The target was putrescine--pyruvate aminotransferase from Pseudomonadota.

Target sequence: MKNDTGPYFQALMRETFAHHPIVGEVHGHGLVASLQLAEAPAERRRFANGGDVGTICRDFCFTGNLIMRATGDRMLLSPPLVISRQEIDELVSKAKKAVDATAQQLGIS

Starting nanobody, numbered sequentially along the chain: QLQLVESGGGLVQAGGSMRLSCAASRNDLIVINGWHRQAPGKQRELVAKIVSIYPDYADSVKGRFTISRDNTKNTVYLQMNSLKVEDTAVYYCAALWAGPYERYWGQGTQVTVSS

Computed backbone of the complex, before any changes:
Amino acid sequence: MKNDTGPYFQALMRETFAHHPIVGEVHGHGLVASLQLAEAPAERRRFANGGDVGTICRDFCFTGNLIMRATGDRMLLSPPLVISRQEIDELVSKAKKAVDATAQQLGIS
Amino acid sequence: QLQLVESGGGLVQAGGSMRLSCAASRNDLIVINGWHRQAPGKQRELVAKIVSIYPDYADSVKGRFTISRDNTKNTVYLQMNSLKVEDTAVYYCAALWAGPYERYWGQGTQVTVSS
């Protein structure tokens, strides 16, 4: 198996969410990544009601045929160990749509 | 090493169209393809980029320019329609290569729009 999908996944997650209006932090290694949701990312301010926003995002992920776990307002994405670049593209696309929908529901765009 | 070579530039009349091409020596681990431009005396600016399947454009070119990617040819295109004199610049192809997480640049191709 090619072991280079991890670097691709990490770079794609970072670049996809780099300036997103409700994403404060993107962390990860290999095929595990997390998104810290935030009310004001530039000010490093997280949402006051921890977990409510994460639950909204998780529910949008589910309806979009993606599973991201939520611990508070931190979303965790863990693709299968055997995954193609195209499948990573699709998975990250679904994650972006869920985070966008979350921002839209909160009135943040 | 990732190498990028632009082609397709030249002289075109205002209102015309032109397509730029960027051939890459490989496309594995490229997470972003992009086009930037630099007019004389100005700083290089982003024109268009594509991250995965999502294009994004500078406001000045939205609706006129289209970025696309053909992975079977390791080539990224910039279709430029309704060209204006202010689009005159050297256009640079760019790619973010995920392995070293570094941005690579082509040598540039001149686009000149005459009135």
């Amino acid at each position: 198996m090619k072991n280079d999908t991890g670097p691709y996944f990490q770079a794609l997650m970072r670049e996809t969410f780099a300036h997103h209006p409700i994403v404060g932090e993107v962390h990860g290694h290999g095929l595990v990544a997390s998104l810290q949701l935030a009310e004001a990312p530039a000010e490093r301010r997280r949402f006051a009601n921890g977990g409510d926003v994460g639950t909204i995002c998780r529910d949008f992920c589910f309806t979009g045929n993606l599973i991201m776990r939520a611990t508070g307002d931190r979303m965790l994405l863990s693709p299968p160990l055997v995954i193609s670049r195209q499948e990573i593209d699709e998975l990250v696309s679904k994650a972006k749509k869920a985070v966008d929908a979350t921002a839209q529901q909160l009135g943040i765009s | 090493q990732l190498q990028l070579v632009e082609s397709g530039g030249g002289l075109v009349q205002a209102g015309g169209s032109m397509r730029l091409s960027c051939a890459a020596s490989r496309n594995d681990l490229i997470v972003i393809n992009g086009w930037h431009r630099q007019a004389p005396g100005k700083q290089r600016e982003l024109v268009a980029k594509i991250v995965s399947i999502y294009p994004d454009y500078a406001d000045s070119v939205k609706g006129r320019f289209t970025i696309s990617r053909d992975n079977t040819k390791n080539t990224v295109y910039l279709q430029m329609n309704s060209l204006k004199v202010e689009d005159t610049a050297v256009y640079y192809c760019a790619a973010l290569w995920a392995g070293p997480y570094e941005r690579y640049w082509g040598q540039g191709t001149q686009v000149t729009v005459s009135s």

All structures and effects on binding described here were predicted by a model, not measured in a laboratory.

The first trial made the mutation A98V in CDR3 of the starting nanobody, which served as the reference. Ala98 lightly touched the target's Pro7, Tyr8 and Ala11. The variant was expected to be a weaker binder. It could not be placed reliably on the target, perhaps because a branched side chain needed more room than this helix allowed.

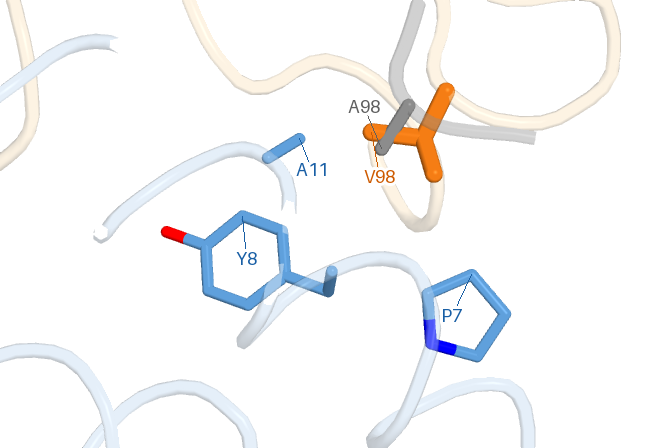
A98V beside target Pro7, Tyr8 and Ala11, with the old side chain gray, the new one orange and target residues blue. Each close-up shows one of several predicted models, with close polar atoms joined by dashes; some don't hold up in repeat predictions, and the text doesn't count them.

Y101P replaced a CDR3 tyrosine that lay against the target's Ala11 and Arg14 and hydrogen-bonded to its Glu15. A weaker binder was predicted. The modelled complex was too uncertain to assign contacts, but proline lacks both the aromatic ring and the hydroxyl, and may also have constrained the loop.

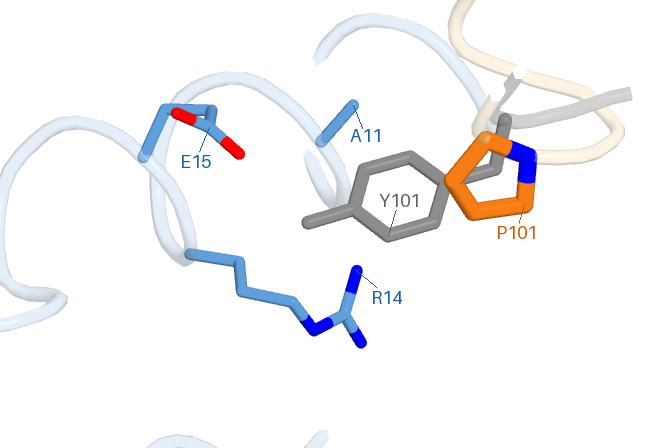
Y101P with target Ala11, Arg14 and Glu15.

Y101E put an acid in place of the same tyrosine, next to the target's Arg14 and Glu15. This variant was expected to be a weaker binder than the reference. No dependable binding geometry emerged. Any attraction to Arg14 may have been outweighed by loss of the ring and repulsion from Glu15.

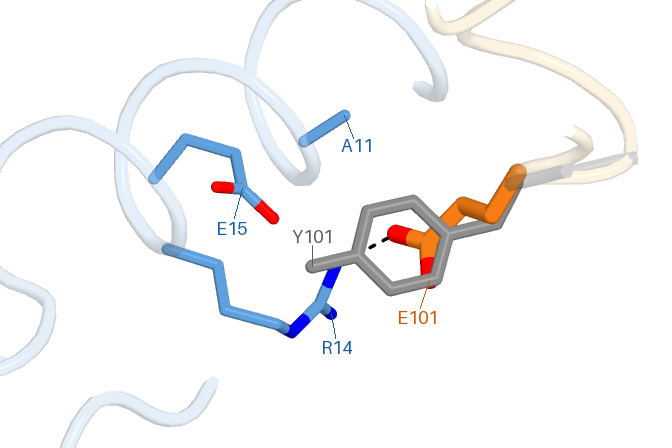
Y101E with target Ala11, Arg14 and Glu15.

Y101D tried the shorter acid where the ring had met the target's Ala11 and Arg14. The expectation was again a weaker binder. Its placement was uncertain, and aspartate probably covered little of the surface that tyrosine had occupied.

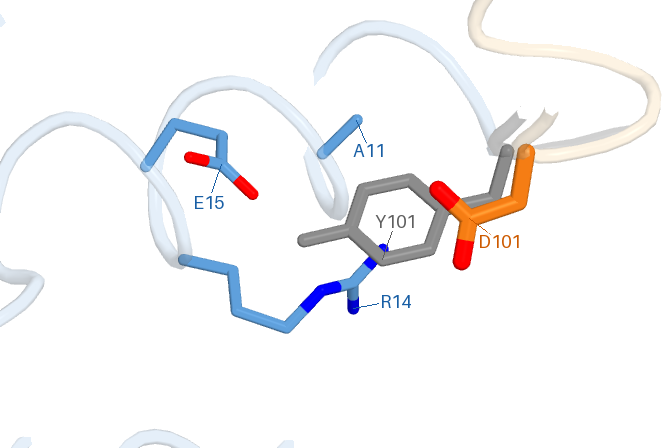
Y101D beside target Ala11, Arg14 and Glu15.

Y101G removed the side chain that had reached the target's Ala11, Arg14 and Glu15. The result was predicted to be a weaker binder, and no reliable complex formed in the model. Since glycine adds neither charge nor bulk, losing the tyrosine was probably costly in itself, although extra loop flexibility could have contributed.

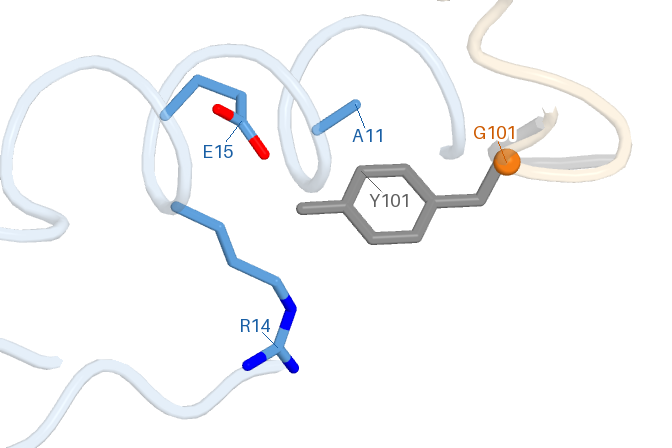
Y101G near target Ala11, Arg14 and Glu15.

In CDR1, V31L lengthened a valine nestled against the target's Tyr8, Ala11 and Leu12. The leucine variant was expected to be a weaker binder. Its contacts could not be established. Both residues are hydrophobic, so the patch seemed to select for valine's compact shape.

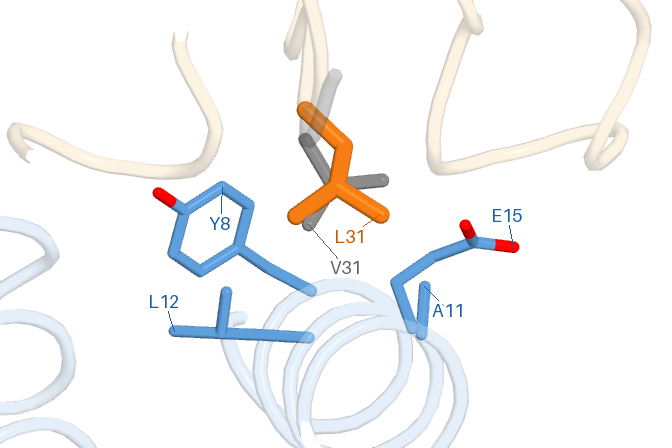
V31L with target Tyr8, Ala11, Leu12 and Glu15.

Y101N substituted a neutral amide for the tyrosine that hydrogen-bonded to the target's Glu15. The prediction was for a weaker binder, with no settled position on the target. Asparagine can also donate hydrogen bonds, but presumably lacked the reach and broad face of the ring.

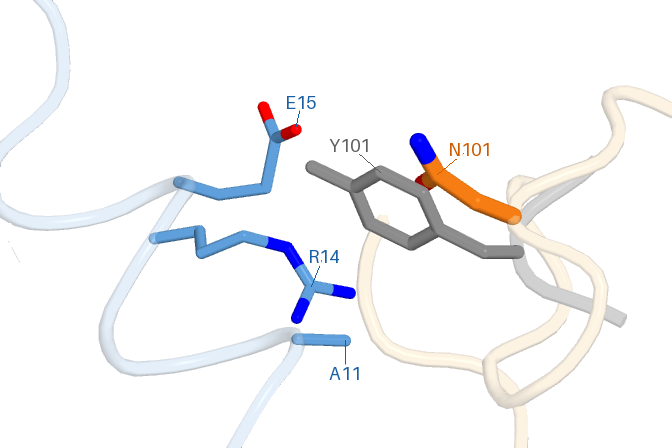
Y101N with target Ala11, Arg14 and Glu15.

Y101K introduced a positive charge where tyrosine had touched the target's Ala11, Arg14 and Glu15. It too was expected to be a weaker binder. The structure was too doubtful to show any pairing with Glu15. With neither charge able to replace tyrosine, lost aromatic packing was the simplest shared explanation.

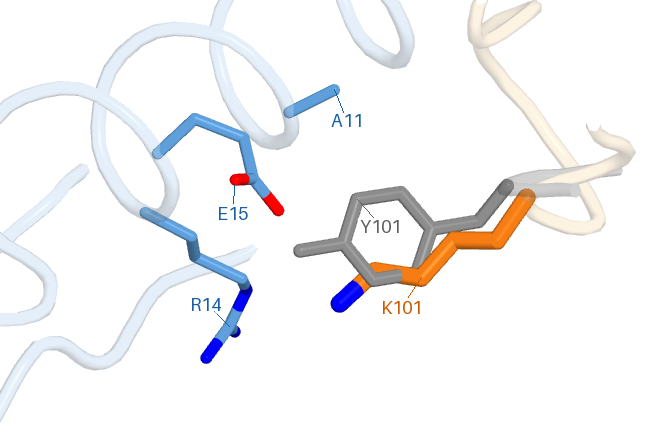
Y101K beside target Ala11, Arg14 and Glu15.

A98T placed a polar, branched residue where alanine grazed the target's Pro7, Tyr8 and Ala11. A weaker binder was expected. No trustworthy arrangement was obtained, but threonine resembles valine in shape, which pointed to bulk more than polarity as the difficulty.

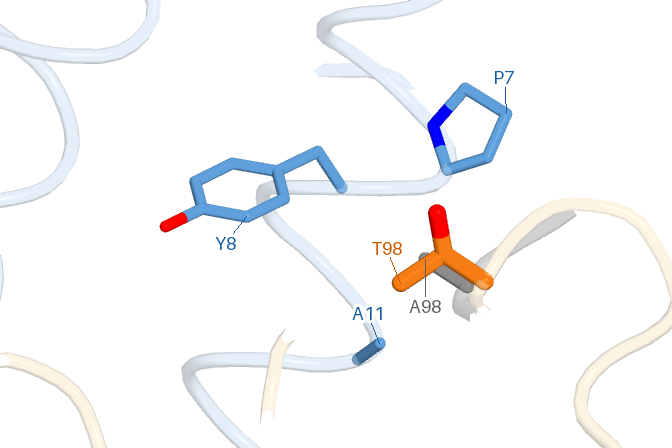
A98T with target Pro7, Tyr8 and Ala11.

R103K exchanged one basic residue for another in CDR3, where Arg103 made marginal contact with the target's Glu15. The variant was expected to bind about as well as the reference, and was not adopted. Lys103 had no consistent partner on the target, suggesting that the arginine's contact contributed little in this background.

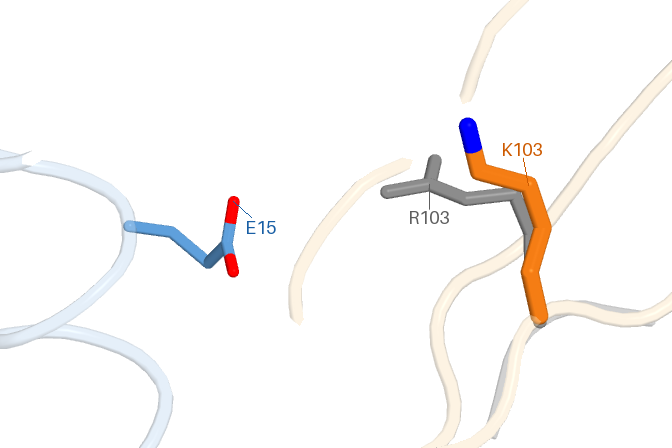
R103K with target Glu15.

A98Y brought an aromatic ring to the alanine site bordering the target's Pro7, Tyr8 and Ala11. This design was expected to be a far weaker binder. It could not be positioned with confidence. That the largest replacement fared worst supported the inference that space here was tight.

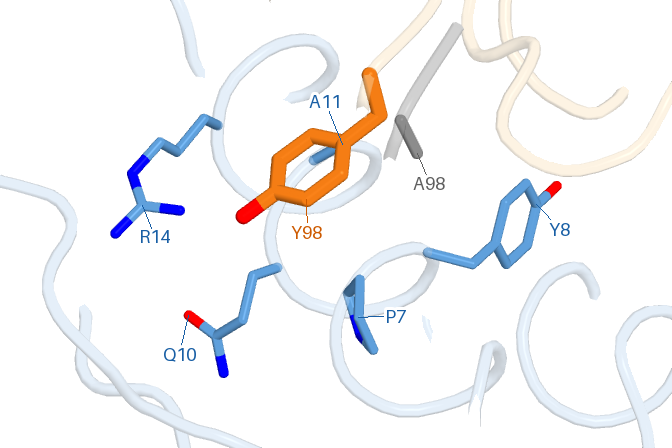
A98Y with target Pro7, Tyr8, Gln10, Ala11 and Arg14.

In CDR2, Y54M replaced a tyrosine that rested on the target's Ser93 and hydrogen-bonded to it. The variant was expected to be a stronger binder and became the reference. Met54 gave up the hydrogen bond but lay against both Ser93 and Lys96 of the target, while the binder's Ile53 gained contact with target Asp89 and Ser93. A flexible, nonpolar chain may have followed this helix better than a rigid ring, letting its neighbor settle too.

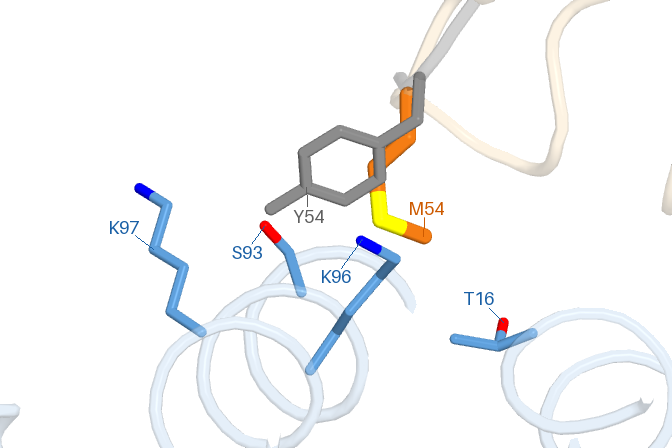
Y54M with target Thr16, Ser93, Lys96 and Lys97.

I32S, made on top of Y54M, changed a CDR1 isoleucine that pressed against the target's Glu15. A stronger binder was predicted, making Y54M+I32S the reference. Ser32 stayed against Glu15 and hydrogen-bonded to it. The binder's Val51 also came into contact with that glutamate, while its Tyr101 lost the hydrogen bond there. A small polar residue probably suited the space beside the carboxylate better than a bulky hydrocarbon.

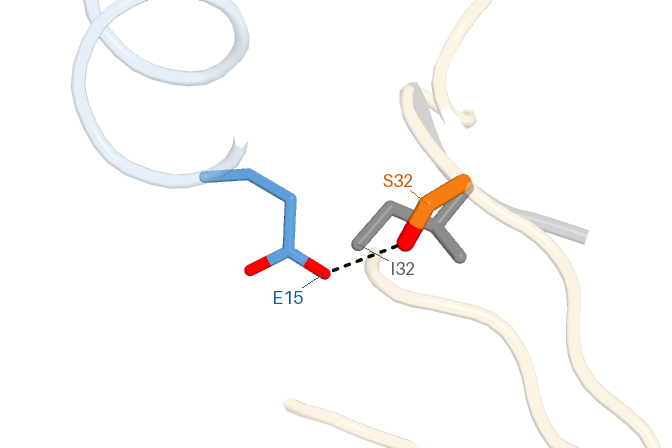
I32S with target Glu15.

S32R swapped that serine, hydrogen-bonded to the target's Glu15, for a long, positively charged residue. The variant was expected to be a weaker binder, so serine stayed. Arg32 formed a salt bridge with Glu15, the binder's Tyr101 touched and hydrogen-bonded to the same acid, and its Asp28 gained a backbone hydrogen bond to target Arg85. However, the binder's Arg103 lost the salt bridge it had by then formed with Glu15, and its Leu29 lost contact with target Tyr8. The new arginine may have displaced an existing partner while crowding the site.

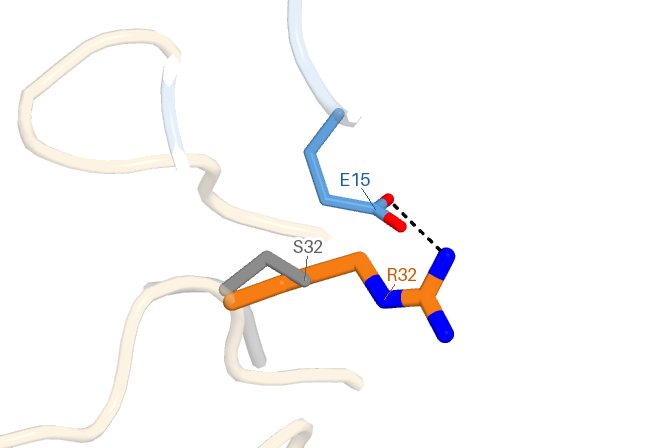
S32R with target Glu15.

I53L moved the branch point of a CDR2 side chain that sat against the target's Asp89 and Ser93. The expected result was a weaker binder, and the reference kept isoleucine. Leu53 still met Asp89 but no longer Ser93, suggesting that isoleucine's shape better spanned these neighboring helical turns.

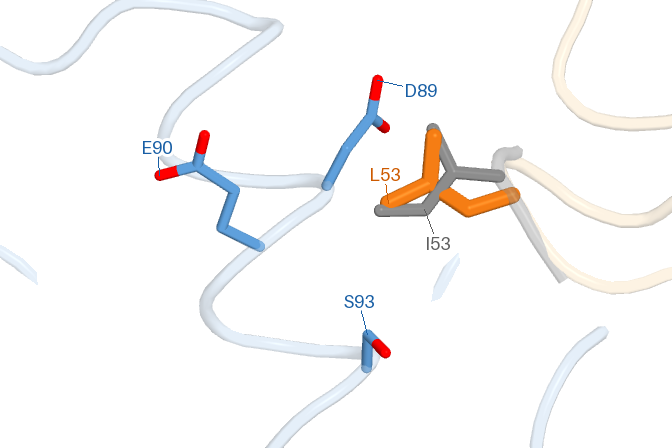
I53L with target Asp89, Glu90 and Ser93.

S52G removed a CDR2 side chain that leaned on the target's Leu12 and Asp89. This variant was expected to be a stronger binder and was carried forward. Gly52 only brushed target Tyr8, Leu12 and Asp89, but the binder's Ile53 now reached target Glu90 and its Met54 reached target Thr16. The binder's Ser32 lost its hydrogen bond to target Glu15. Glycine's small size or backbone freedom may have let the loop sit closer, improving its neighbors' packing.

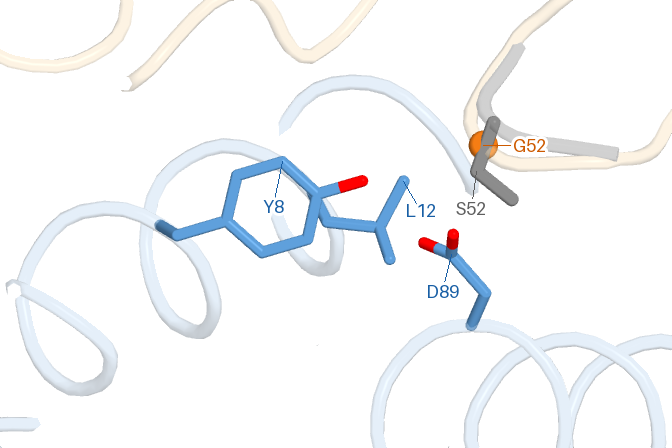
S52G with target Tyr8, Leu12 and Asp89.

The best design overall was I32S+S52G+Y54M. It was expected to be a far stronger binder than the starting nanobody, and its interface was predicted with confidence.

Final sequence: QLQLVESGGGLVQAGGSMRLSCAASRNDLIVSNGWHRQAPGKQRELVAKIVGIMPDYADSVKGRFTISRDNTKNTVYLQMNSLKVEDTAVYYCAALWAGPYERYWGQGTQVTVSS

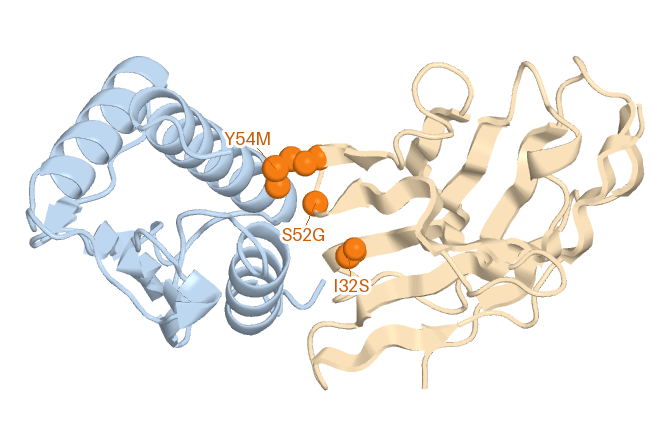
The whole final complex, with the target pale blue, the binder pale orange and the side chains that differ from the start as orange spheres.

On this largely helical site, the predictions favored close fit over added charge. Along the target's Pro7 to Thr16 helix, they favored a compact hydrophobic Val31 against target Tyr8, Ala11 and Leu12, a small Ala98, and an aromatic Tyr101 against target Ala11 and Arg14. The target's Glu15 was a hub in the final model: the binder's Ser32, Val51 and Leu96 surrounded it, Tyr101 again hydrogen-bonded to it, and Arg103 supplied a salt bridge. At binder position 32, small size may have mattered more than a hydrogen bond. In CDR2, the preferred arrangement was Gly52 followed by beta-branched Ile53 against target Asp89, Glu90 and Ser93, and flexible, nonpolar Met54 against target Thr16, Ser93 and Lys96. The predictions argued against enlarging the binder's Ala98, trading its Tyr101 for any of the nonaromatic residues tried, using leucine at position 31 or 53, or placing arginine at position 32.